Nanobody variants against a Streptomyces PE domain-containing protein

Target: MSDIEALLEELRSLPATRASSARDIEALLAGVKSAAGRWADVLYEIHESAQGLVGPRAEAALEVAFRRAEESYVELEIALSDCVRPPGR

Starting nanobody, numbered sequentially along the chain: QVQLQESGGGLVQPGGSLRLSCAASGRTFNRRPMSWFRQAPGKEREFVATAFLSVDTTFYADSVQGRFTVSRDNAKNTVYLQMNSLKPEDTAVYYCAISRGLDFDSGYAYWGQGTQVTVSS

Folding the sequences together gives this model.
Amino acid sequence: MSDIEALLEELRSLPATRASSARDIEALLAGVKSAAGRWADVLYEIHESAQGLVGPRAEAALEVAFRRAEESYVELEIALSDCVRPPGR
Amino acid sequence: QVQLQESGGGLVQPGGSLRLSCAASGRTFNRRPMSWFRQAPGKEREFVATAFLSVDTTFYADSVQGRFTVSRDNAKNTVYLQMNSLKPEDTAVYYCAISRGLDFDSGYAYWGQGTQVTVSS
Repeated sequence: MSDIEALLEELRSLPATRASSARDIEALLAGVKSAAGRWADVLYEIHESAQGLVGPRAEAALEVAFRRAEESYVELEIALSDCVRPPGR
Repeated sequence: QVQLQESGGGLVQPGGSLRLSCAASGRTFNRRPMSWFRQAPGKEREFVATAFLSVDTTFYADSVQGRFTVSRDNAKNTVYLQMNSLKPEDTAVYYCAISRGLDFDSGYAYWGQGTQVTVSS
């Protein structure tokens, strides 16, 4: 399964219902985090494949796009980790 | 293929410090997160720390938070684990690993051979 096909499957499996509880948010974040990781993997492969095939401005922009996707994934991982902690620990 | 080589293990007294290194060969893994795991005798392998390619954010197991620091040199495809305030319970074989993808749930594609860390008087 290609990275793009894997991403599509992750997106199709997301809950359709708007979140109205902490449990709903946790489930949505888990799915969105997984999809964000897949998207970053797609950008990683594009950046790797484009090296030597595009100009230096395009290479730099693709590197930034991947870096921002990685940053997005990391923040989603942090958000999910915080959701699973009990209130008042 | 991709090969990972850990180094820097050894015998150290409680309260001491060690710095582990893990060098990776191969171009495609230089964009994947690199992680440290450890396995004590008779126990399951456990997560220790992860460093990402582009972000400064790091993740640590609760048992090492505040004592261990993971860092990465992307130009050398090398990850480091600075271990301070070492305790006897840190005794283990330490492994580095390269993630299969960005998501932690994707698992790990490559593992090193391991380096022994022993914390004892």

Every structure and binding outcome here is computed, and nothing was measured.

1. Does p.Phe52Ile/p.Ser54Asn help or hurt the starting design, our first incumbent? Prediction: Hurts. In the incumbent's CDR2, Phe52 rests on target Glu70, Tyr73 and Val74, while Ser54 lies against target Arg67 and hydrogen-bonds to Glu70. The variant has no reliable pose. Losing the broad ring or enlarging the serine could each disturb this patch.

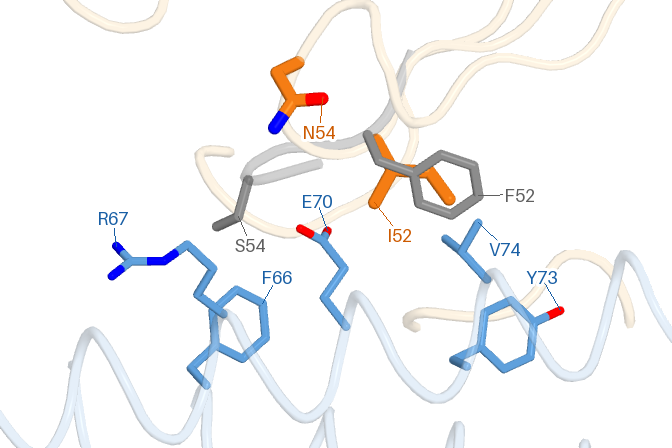
p.Phe52Ile/p.Ser54Asn overlaid on the incumbent's pose near target Arg67, Glu70, Tyr73 and Val74, with old side chains gray, new ones orange and target residues blue. Here and below, any dashes link polar atoms that lie close in one sampled model; the text follows the consensus of the predictions, so the two can differ.

2. Is binding enhanced by p.Arg32Leu/p.Asp103Asn? Prediction: No, diminished. Arg32 in CDR1 forms salt bridges with target Asp41 and Glu45, and Asp103 in CDR3 forms one with target Lys33. Both substitutions remove a charge, which may explain why the variant cannot be placed with confidence.

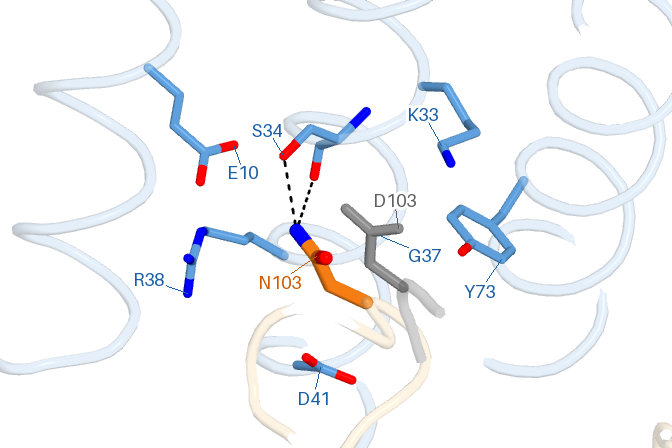
p.Asp103Asn with target Lys33, Ser34 and Tyr73.

3. Would p.Gly101Leu/p.Leu102Lys bind more weakly than the incumbent, or more strongly? Prediction: More weakly, most likely. In CDR3, Gly101 only grazes target Asp41, but Leu102 nestles against target Gly37, Glu70 and Tyr73. No dependable pose emerges. Lysine may bring charge into a snug spot, or leucine may crowd a loop that had a flexible glycine.

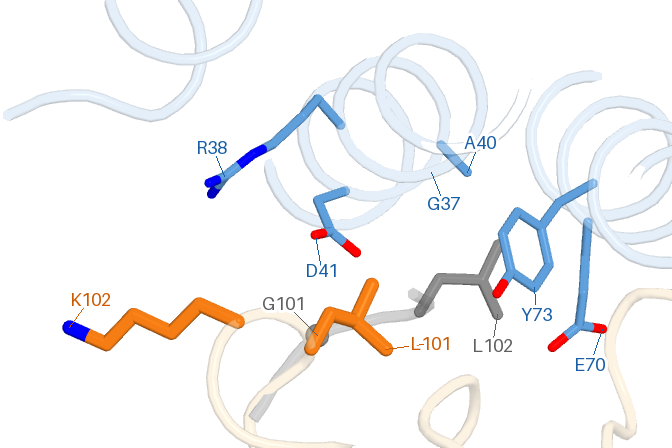
p.Gly101Leu/p.Leu102Lys overlaid on the incumbent's pose near target Gly37, Asp41 and Tyr73.

4. Could p.Arg31Lys/p.Phe52Leu weaken the interaction? Prediction: Yes, it likely does. Arg31 in CDR1 lies against target Tyr44, and Phe52 covers the patch around target Val74. The substitutions preserve charge and hydrophobicity, respectively, yet the pose becomes uncertain. Both remove a flat group, so shape may matter at either site.

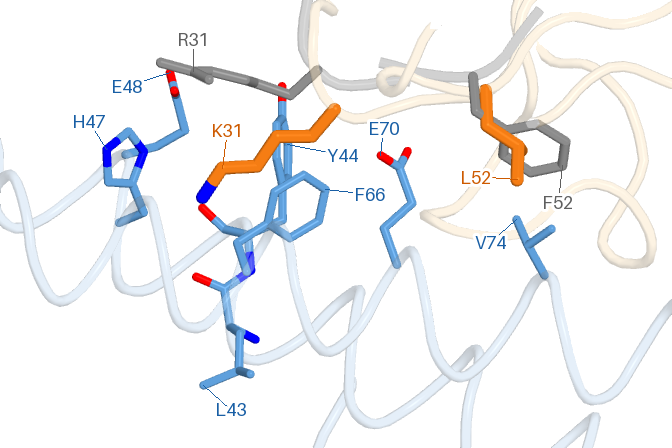
p.Arg31Lys/p.Phe52Leu overlaid on the incumbent's pose near target Tyr44, Glu70 and Val74.

5. Does p.Thr28Met reduce affinity? Prediction: No, it leaves it about as it is. The backbone of Thr28 in CDR1 hydrogen-bonds to target Tyr44, whereas Met28 makes no lasting contact. Binder Arg32 also loses its salt bridge to target Glu45. Neither link seems essential, and the incumbent stays.

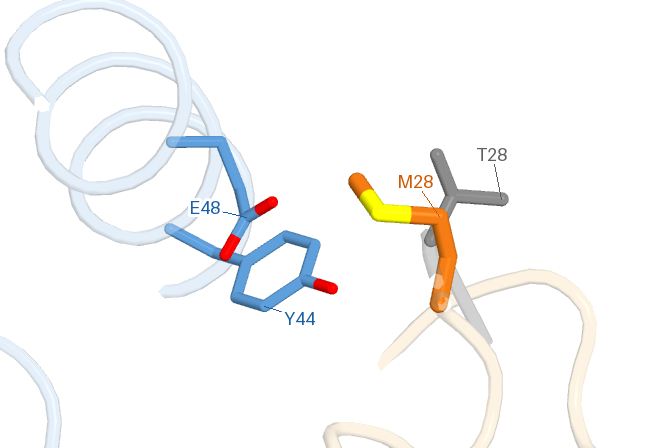
p.Thr28Met with target Tyr44 and Glu48.

6. Does p.Asn30Tyr/p.Phe104Tyr help or hurt? Prediction: Helps. In CDR3, Phe104 leans on target Glu77 and makes a backbone hydrogen bond to target Tyr73. Tyr104 packs against both and gains a hydrogen bond to Glu77, as its hydroxyl allows. In CDR1, Asn30 only brushes the target and Tyr30 has no stable contact, so Tyr104 is the likelier contributor, though it is not tested alone. The gain comes despite binder Arg32 losing target Glu45 and binder Asp105 nearing the like-charged Glu77. This variant becomes the incumbent.

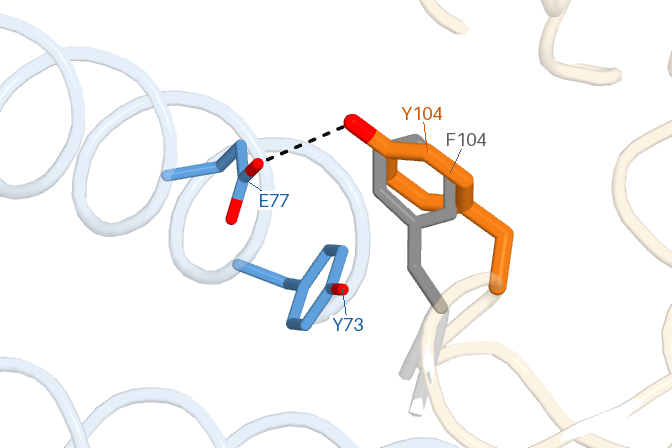
p.Phe104Tyr with target Tyr73 and Glu77.

7. Is binding enhanced by p.Leu53Lys/p.Ser54Thr? Prediction: No, essentially unaltered. In CDR2, Leu53 makes a backbone hydrogen bond to target Glu70, while Lys53 hardly reaches it and forms no salt bridge. Thr54 gives up serine's contact with target Arg67 and its backbone bond to Glu70, but retains a hydrogen bond to that glutamate. Keeping a hydroxyl may be enough here. The incumbent stays.

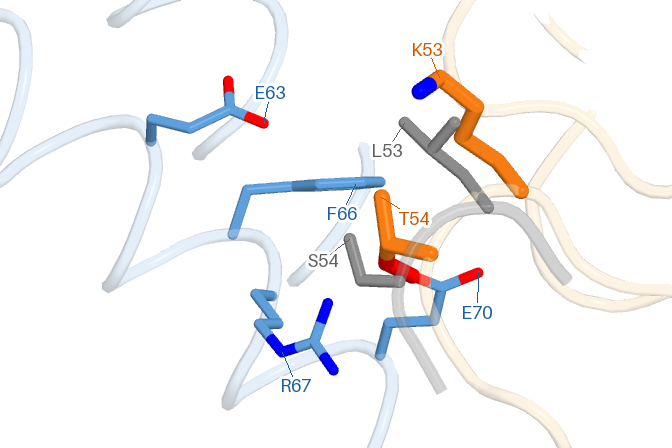
p.Leu53Lys/p.Ser54Thr with target Arg67 and Glu70.

8. Would p.Arg31Gln/p.Phe59Thr bind more weakly or more strongly? Prediction: Much more weakly, most likely. Arg31 rests on target Tyr44, and Phe59 in CDR2 spans target Val74, Glu77 and Ile78. The variant finds no trustworthy pose. Threonine is probably too small to cover that partly hydrophobic patch, but losing arginine may also contribute.

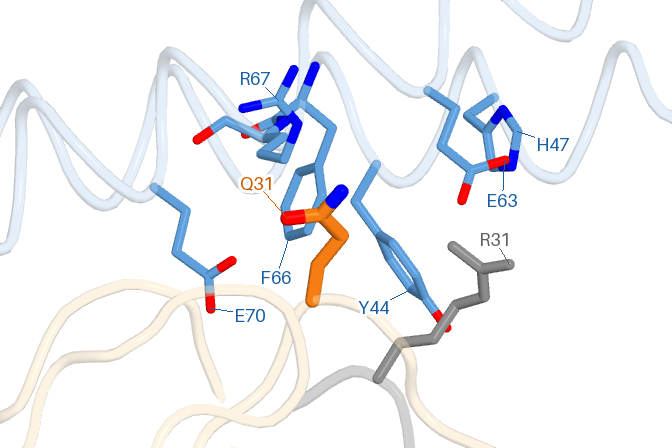
p.Arg31Gln overlaid on the incumbent's pose near target Tyr44, Glu63 and Phe66.

9. Could p.Leu102Val weaken the interaction? Prediction: Unlikely; it should strengthen it. Like leucine, Val102 contacts target Gly37, Ala40 and Tyr73 and keeps a backbone hydrogen bond to Asp41, but it trades packing on target Glu70 for Phe66. Glycine and alanine leave a shallow hollow on a helix, which a compact hydrophobic side chain plausibly fits better. Although binder Leu53 loses its backbone bond to Glu70, this variant becomes the incumbent.

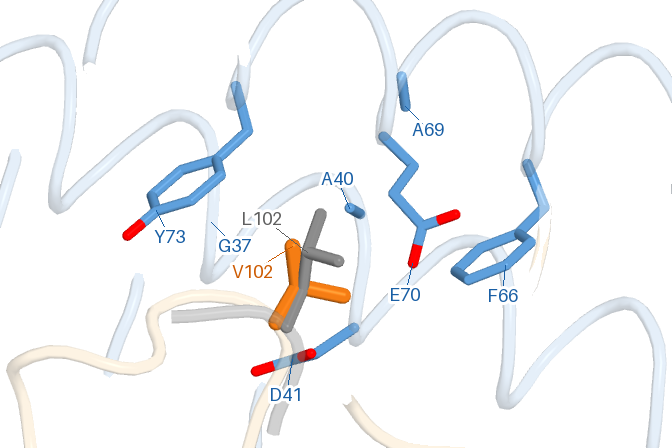
p.Leu102Val with target Gly37, Ala40, Phe66 and Tyr73.

10. Does p.Val55Gln/p.Val102Tyr reduce affinity? Prediction: Yes, sharply. Val55 in CDR2 sits against target Glu70, Glu71 and Val74, and Val102 occupies the hollow by target Gly37. Both replacements are larger and more polar, and no convincing pose results. Crowding at either site could be responsible.

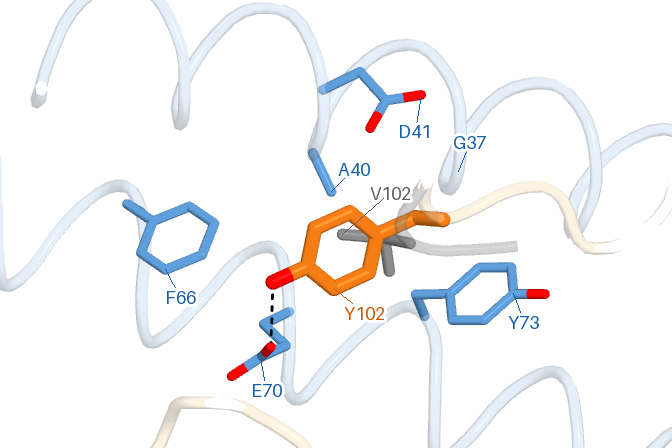
p.Val102Tyr with target Gly37, Ala40, Phe66 and Tyr73.

11. Does p.Arg31Ile/p.Gly101Ala help or hurt? Prediction: Hurts. Ile31 still lies against target Tyr44, but cannot make the salt bridge to target Glu48 that Arg31 has in this incumbent. Ala101 only skims target Arg38 and Asp41, while binder Val102 gains packing on Asp41. The missing charge is a plausible cause, as is a stiffer CDR3 without its glycine.

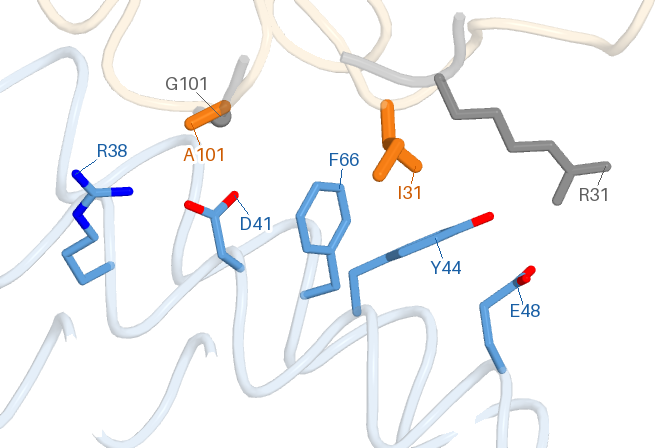
p.Arg31Ile/p.Gly101Ala with target Arg38, Asp41, Tyr44 and Glu48.

12. Is binding enhanced by p.Leu53Phe/p.Phe59Trp? Prediction: No, diminished. Where Leu53 is only in glancing contact, Phe53 makes a backbone hydrogen bond to target Glu70. Trp59, however, keeps only target Glu77, losing phenylalanine's hold on Val74 and Ile78. Elsewhere, binder Arg31 gains target Phe66 and binder Asp105 no longer sits close to Glu77, but binder Tyr104 stops packing on target Tyr73. The lost packing may outweigh the gains.

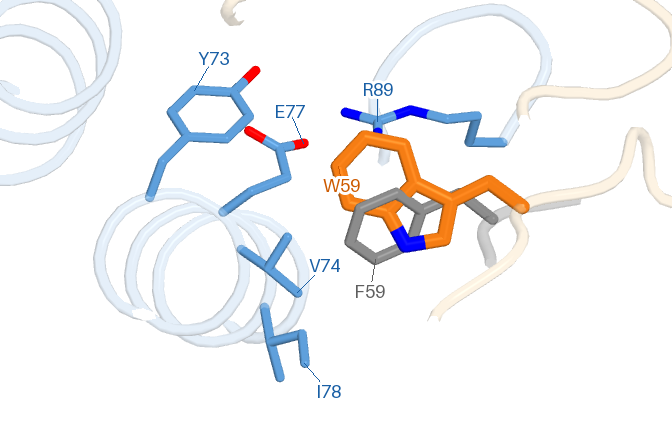
p.Phe59Trp with target Val74, Glu77 and Ile78.

13. Would p.Leu53Ile/p.Val102Tyr bind more weakly or more strongly? Prediction: Far more weakly, most likely. Ile53, like leucine, scarcely meets the target. Tyr102 keeps valine's contacts and adds packing and a hydrogen bond with target Glu70, while binder Phe52 loses its packing there. These contacts do not readily explain so large a drop. Tyr102 also appears in variant 10, which suggests it is too bulky, although neither variant isolates it.

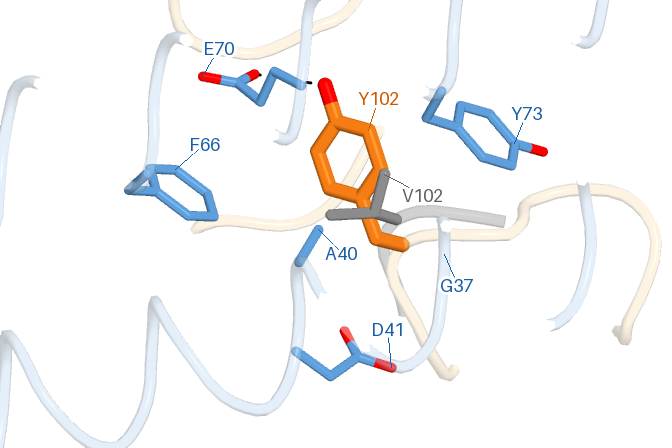
p.Val102Tyr with target Gly37, Phe66, Glu70 and Tyr73.

14. Could p.Ser54Arg/p.Asp103Gly weaken the interaction? Prediction: Yes, probably by a lot. Ser54 lies against target Arg67, while Asp103 pairs with target Lys33 and both hydrogen-bonds to and packs against target Tyr73. The variant has no credible pose. Arginine would put bulk and positive charge beside Arg67, and glycine removes the aspartate side chain altogether, so either could be costly.

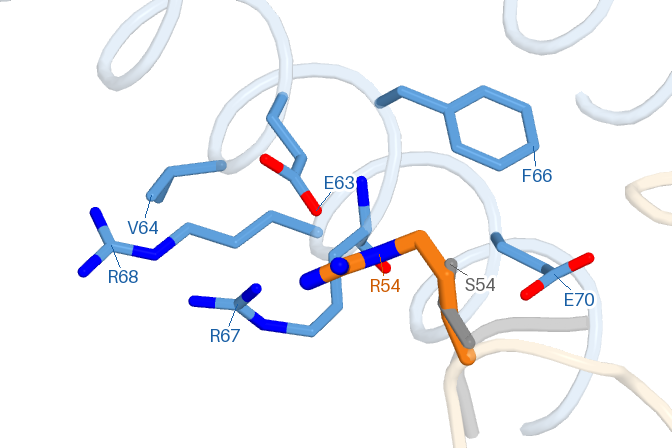
p.Ser54Arg overlaid on the incumbent's pose near target Arg67 and Glu70.

15. Does p.Tyr104Trp reduce affinity? Prediction: Yes, it reduces it. Trp104 still rests on target Tyr73 and Glu77, but loses tyrosine's hydrogen bond to Glu77 and the backbone bond to Tyr73. Binder Leu53 gains packing on target Phe66 and a backbone bond to Glu70, without making up the difference. This single substitution suggests that position 104 benefits from tyrosine's hydroxyl and shape more than from ring area.

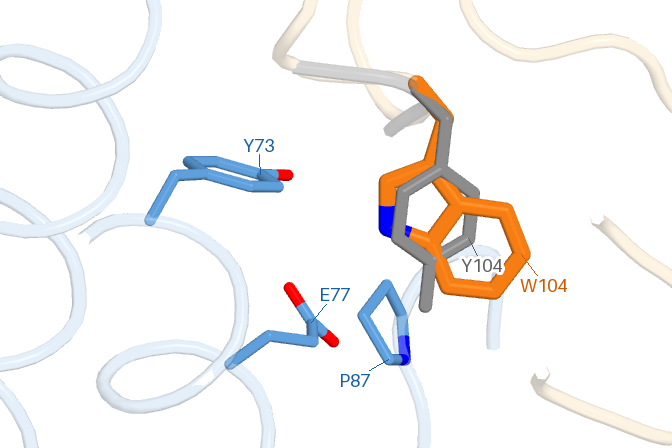
p.Tyr104Trp with target Tyr73 and Glu77.

16. Does p.Leu53Ser/p.Asp105Thr help or hurt? Prediction: Helps. Ser53 replaces leucine's marginal contact with a hydrogen bond to target Glu70. In CDR3, Asp105 forms a salt bridge with target Lys33 but sits near the negative Glu77, whereas neutral Thr105 hydrogen-bonds to Lys33 without that repulsion. Either change could account for the gain, and both are carried forward.

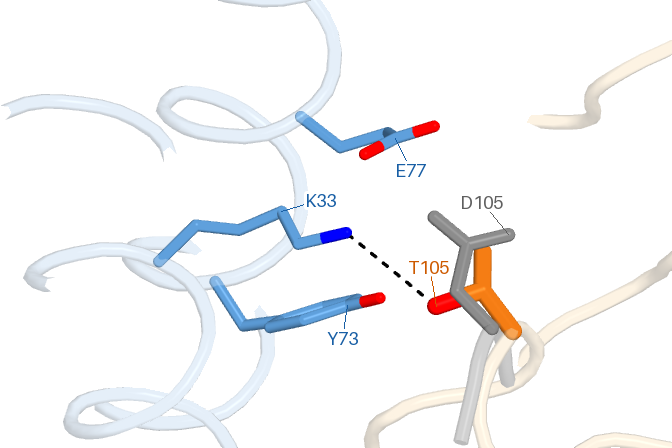
p.Asp105Thr with target Lys33, Tyr73 and Glu77.

Variant 16 is the best design overall, carrying p.Asn30Tyr/p.Leu53Ser/p.Leu102Val/p.Phe104Tyr/p.Asp105Thr. It has a confidently modelled interface and is predicted to bind far better than the starting design.

Final nanobody: QVQLQESGGGLVQPGGSLRLSCAASGRTFYRRPMSWFRQAPGKEREFVATAFSSVDTTFYADSVQGRFTVSRDNAKNTVYLQMNSLKPEDTAVYYCAISRGVDYTSGYAYWGQGTQVTVSS

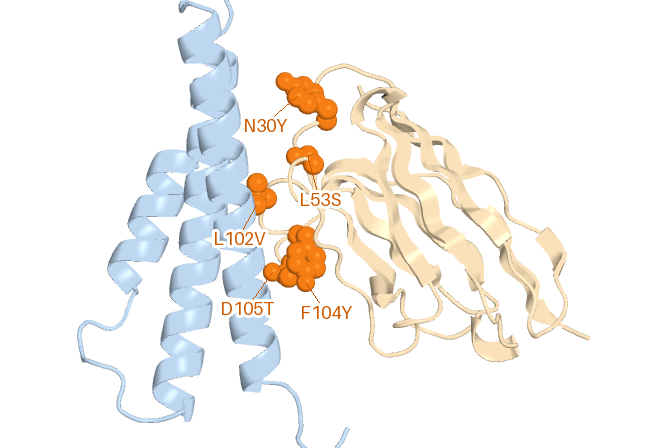
The final complex, with the target pale blue, the binder pale orange and the side chains that differ from the start as orange spheres.

What does this target want from a binder? The predictions favor close-fitting side chains along its helices. In CDR3, they favor compact, hydrophobic Val102 against target Gly37, Ala40, Phe66 and Tyr73, and Tyr104 packing on target Tyr73 and hydrogen-bonding to Glu77. Single substitutions support both choices.

The remaining preferences are inferred from paired substitutions and contacts. The predictions favor keeping binder Asp103 against target Tyr73, with neutral, polar Thr105 facing target Lys33. In CDR2, they favor phenylalanines at 52 and 59 and valine at 55 around target Val74, with small hydroxyl-bearing residues at 53 and 54 beside target Glu70. In CDR1, they favor arginines at 31 and 32 against target Tyr44, with Arg31 also reaching target Phe66 and Glu63 in the final design.

The predictions disfavor tryptophan at binder position 104 and, less certainly, bulk or charge at 102, replacing either CDR2 phenylalanine or Gly101, arginine at 54, and negative charge at 105 near target Glu77.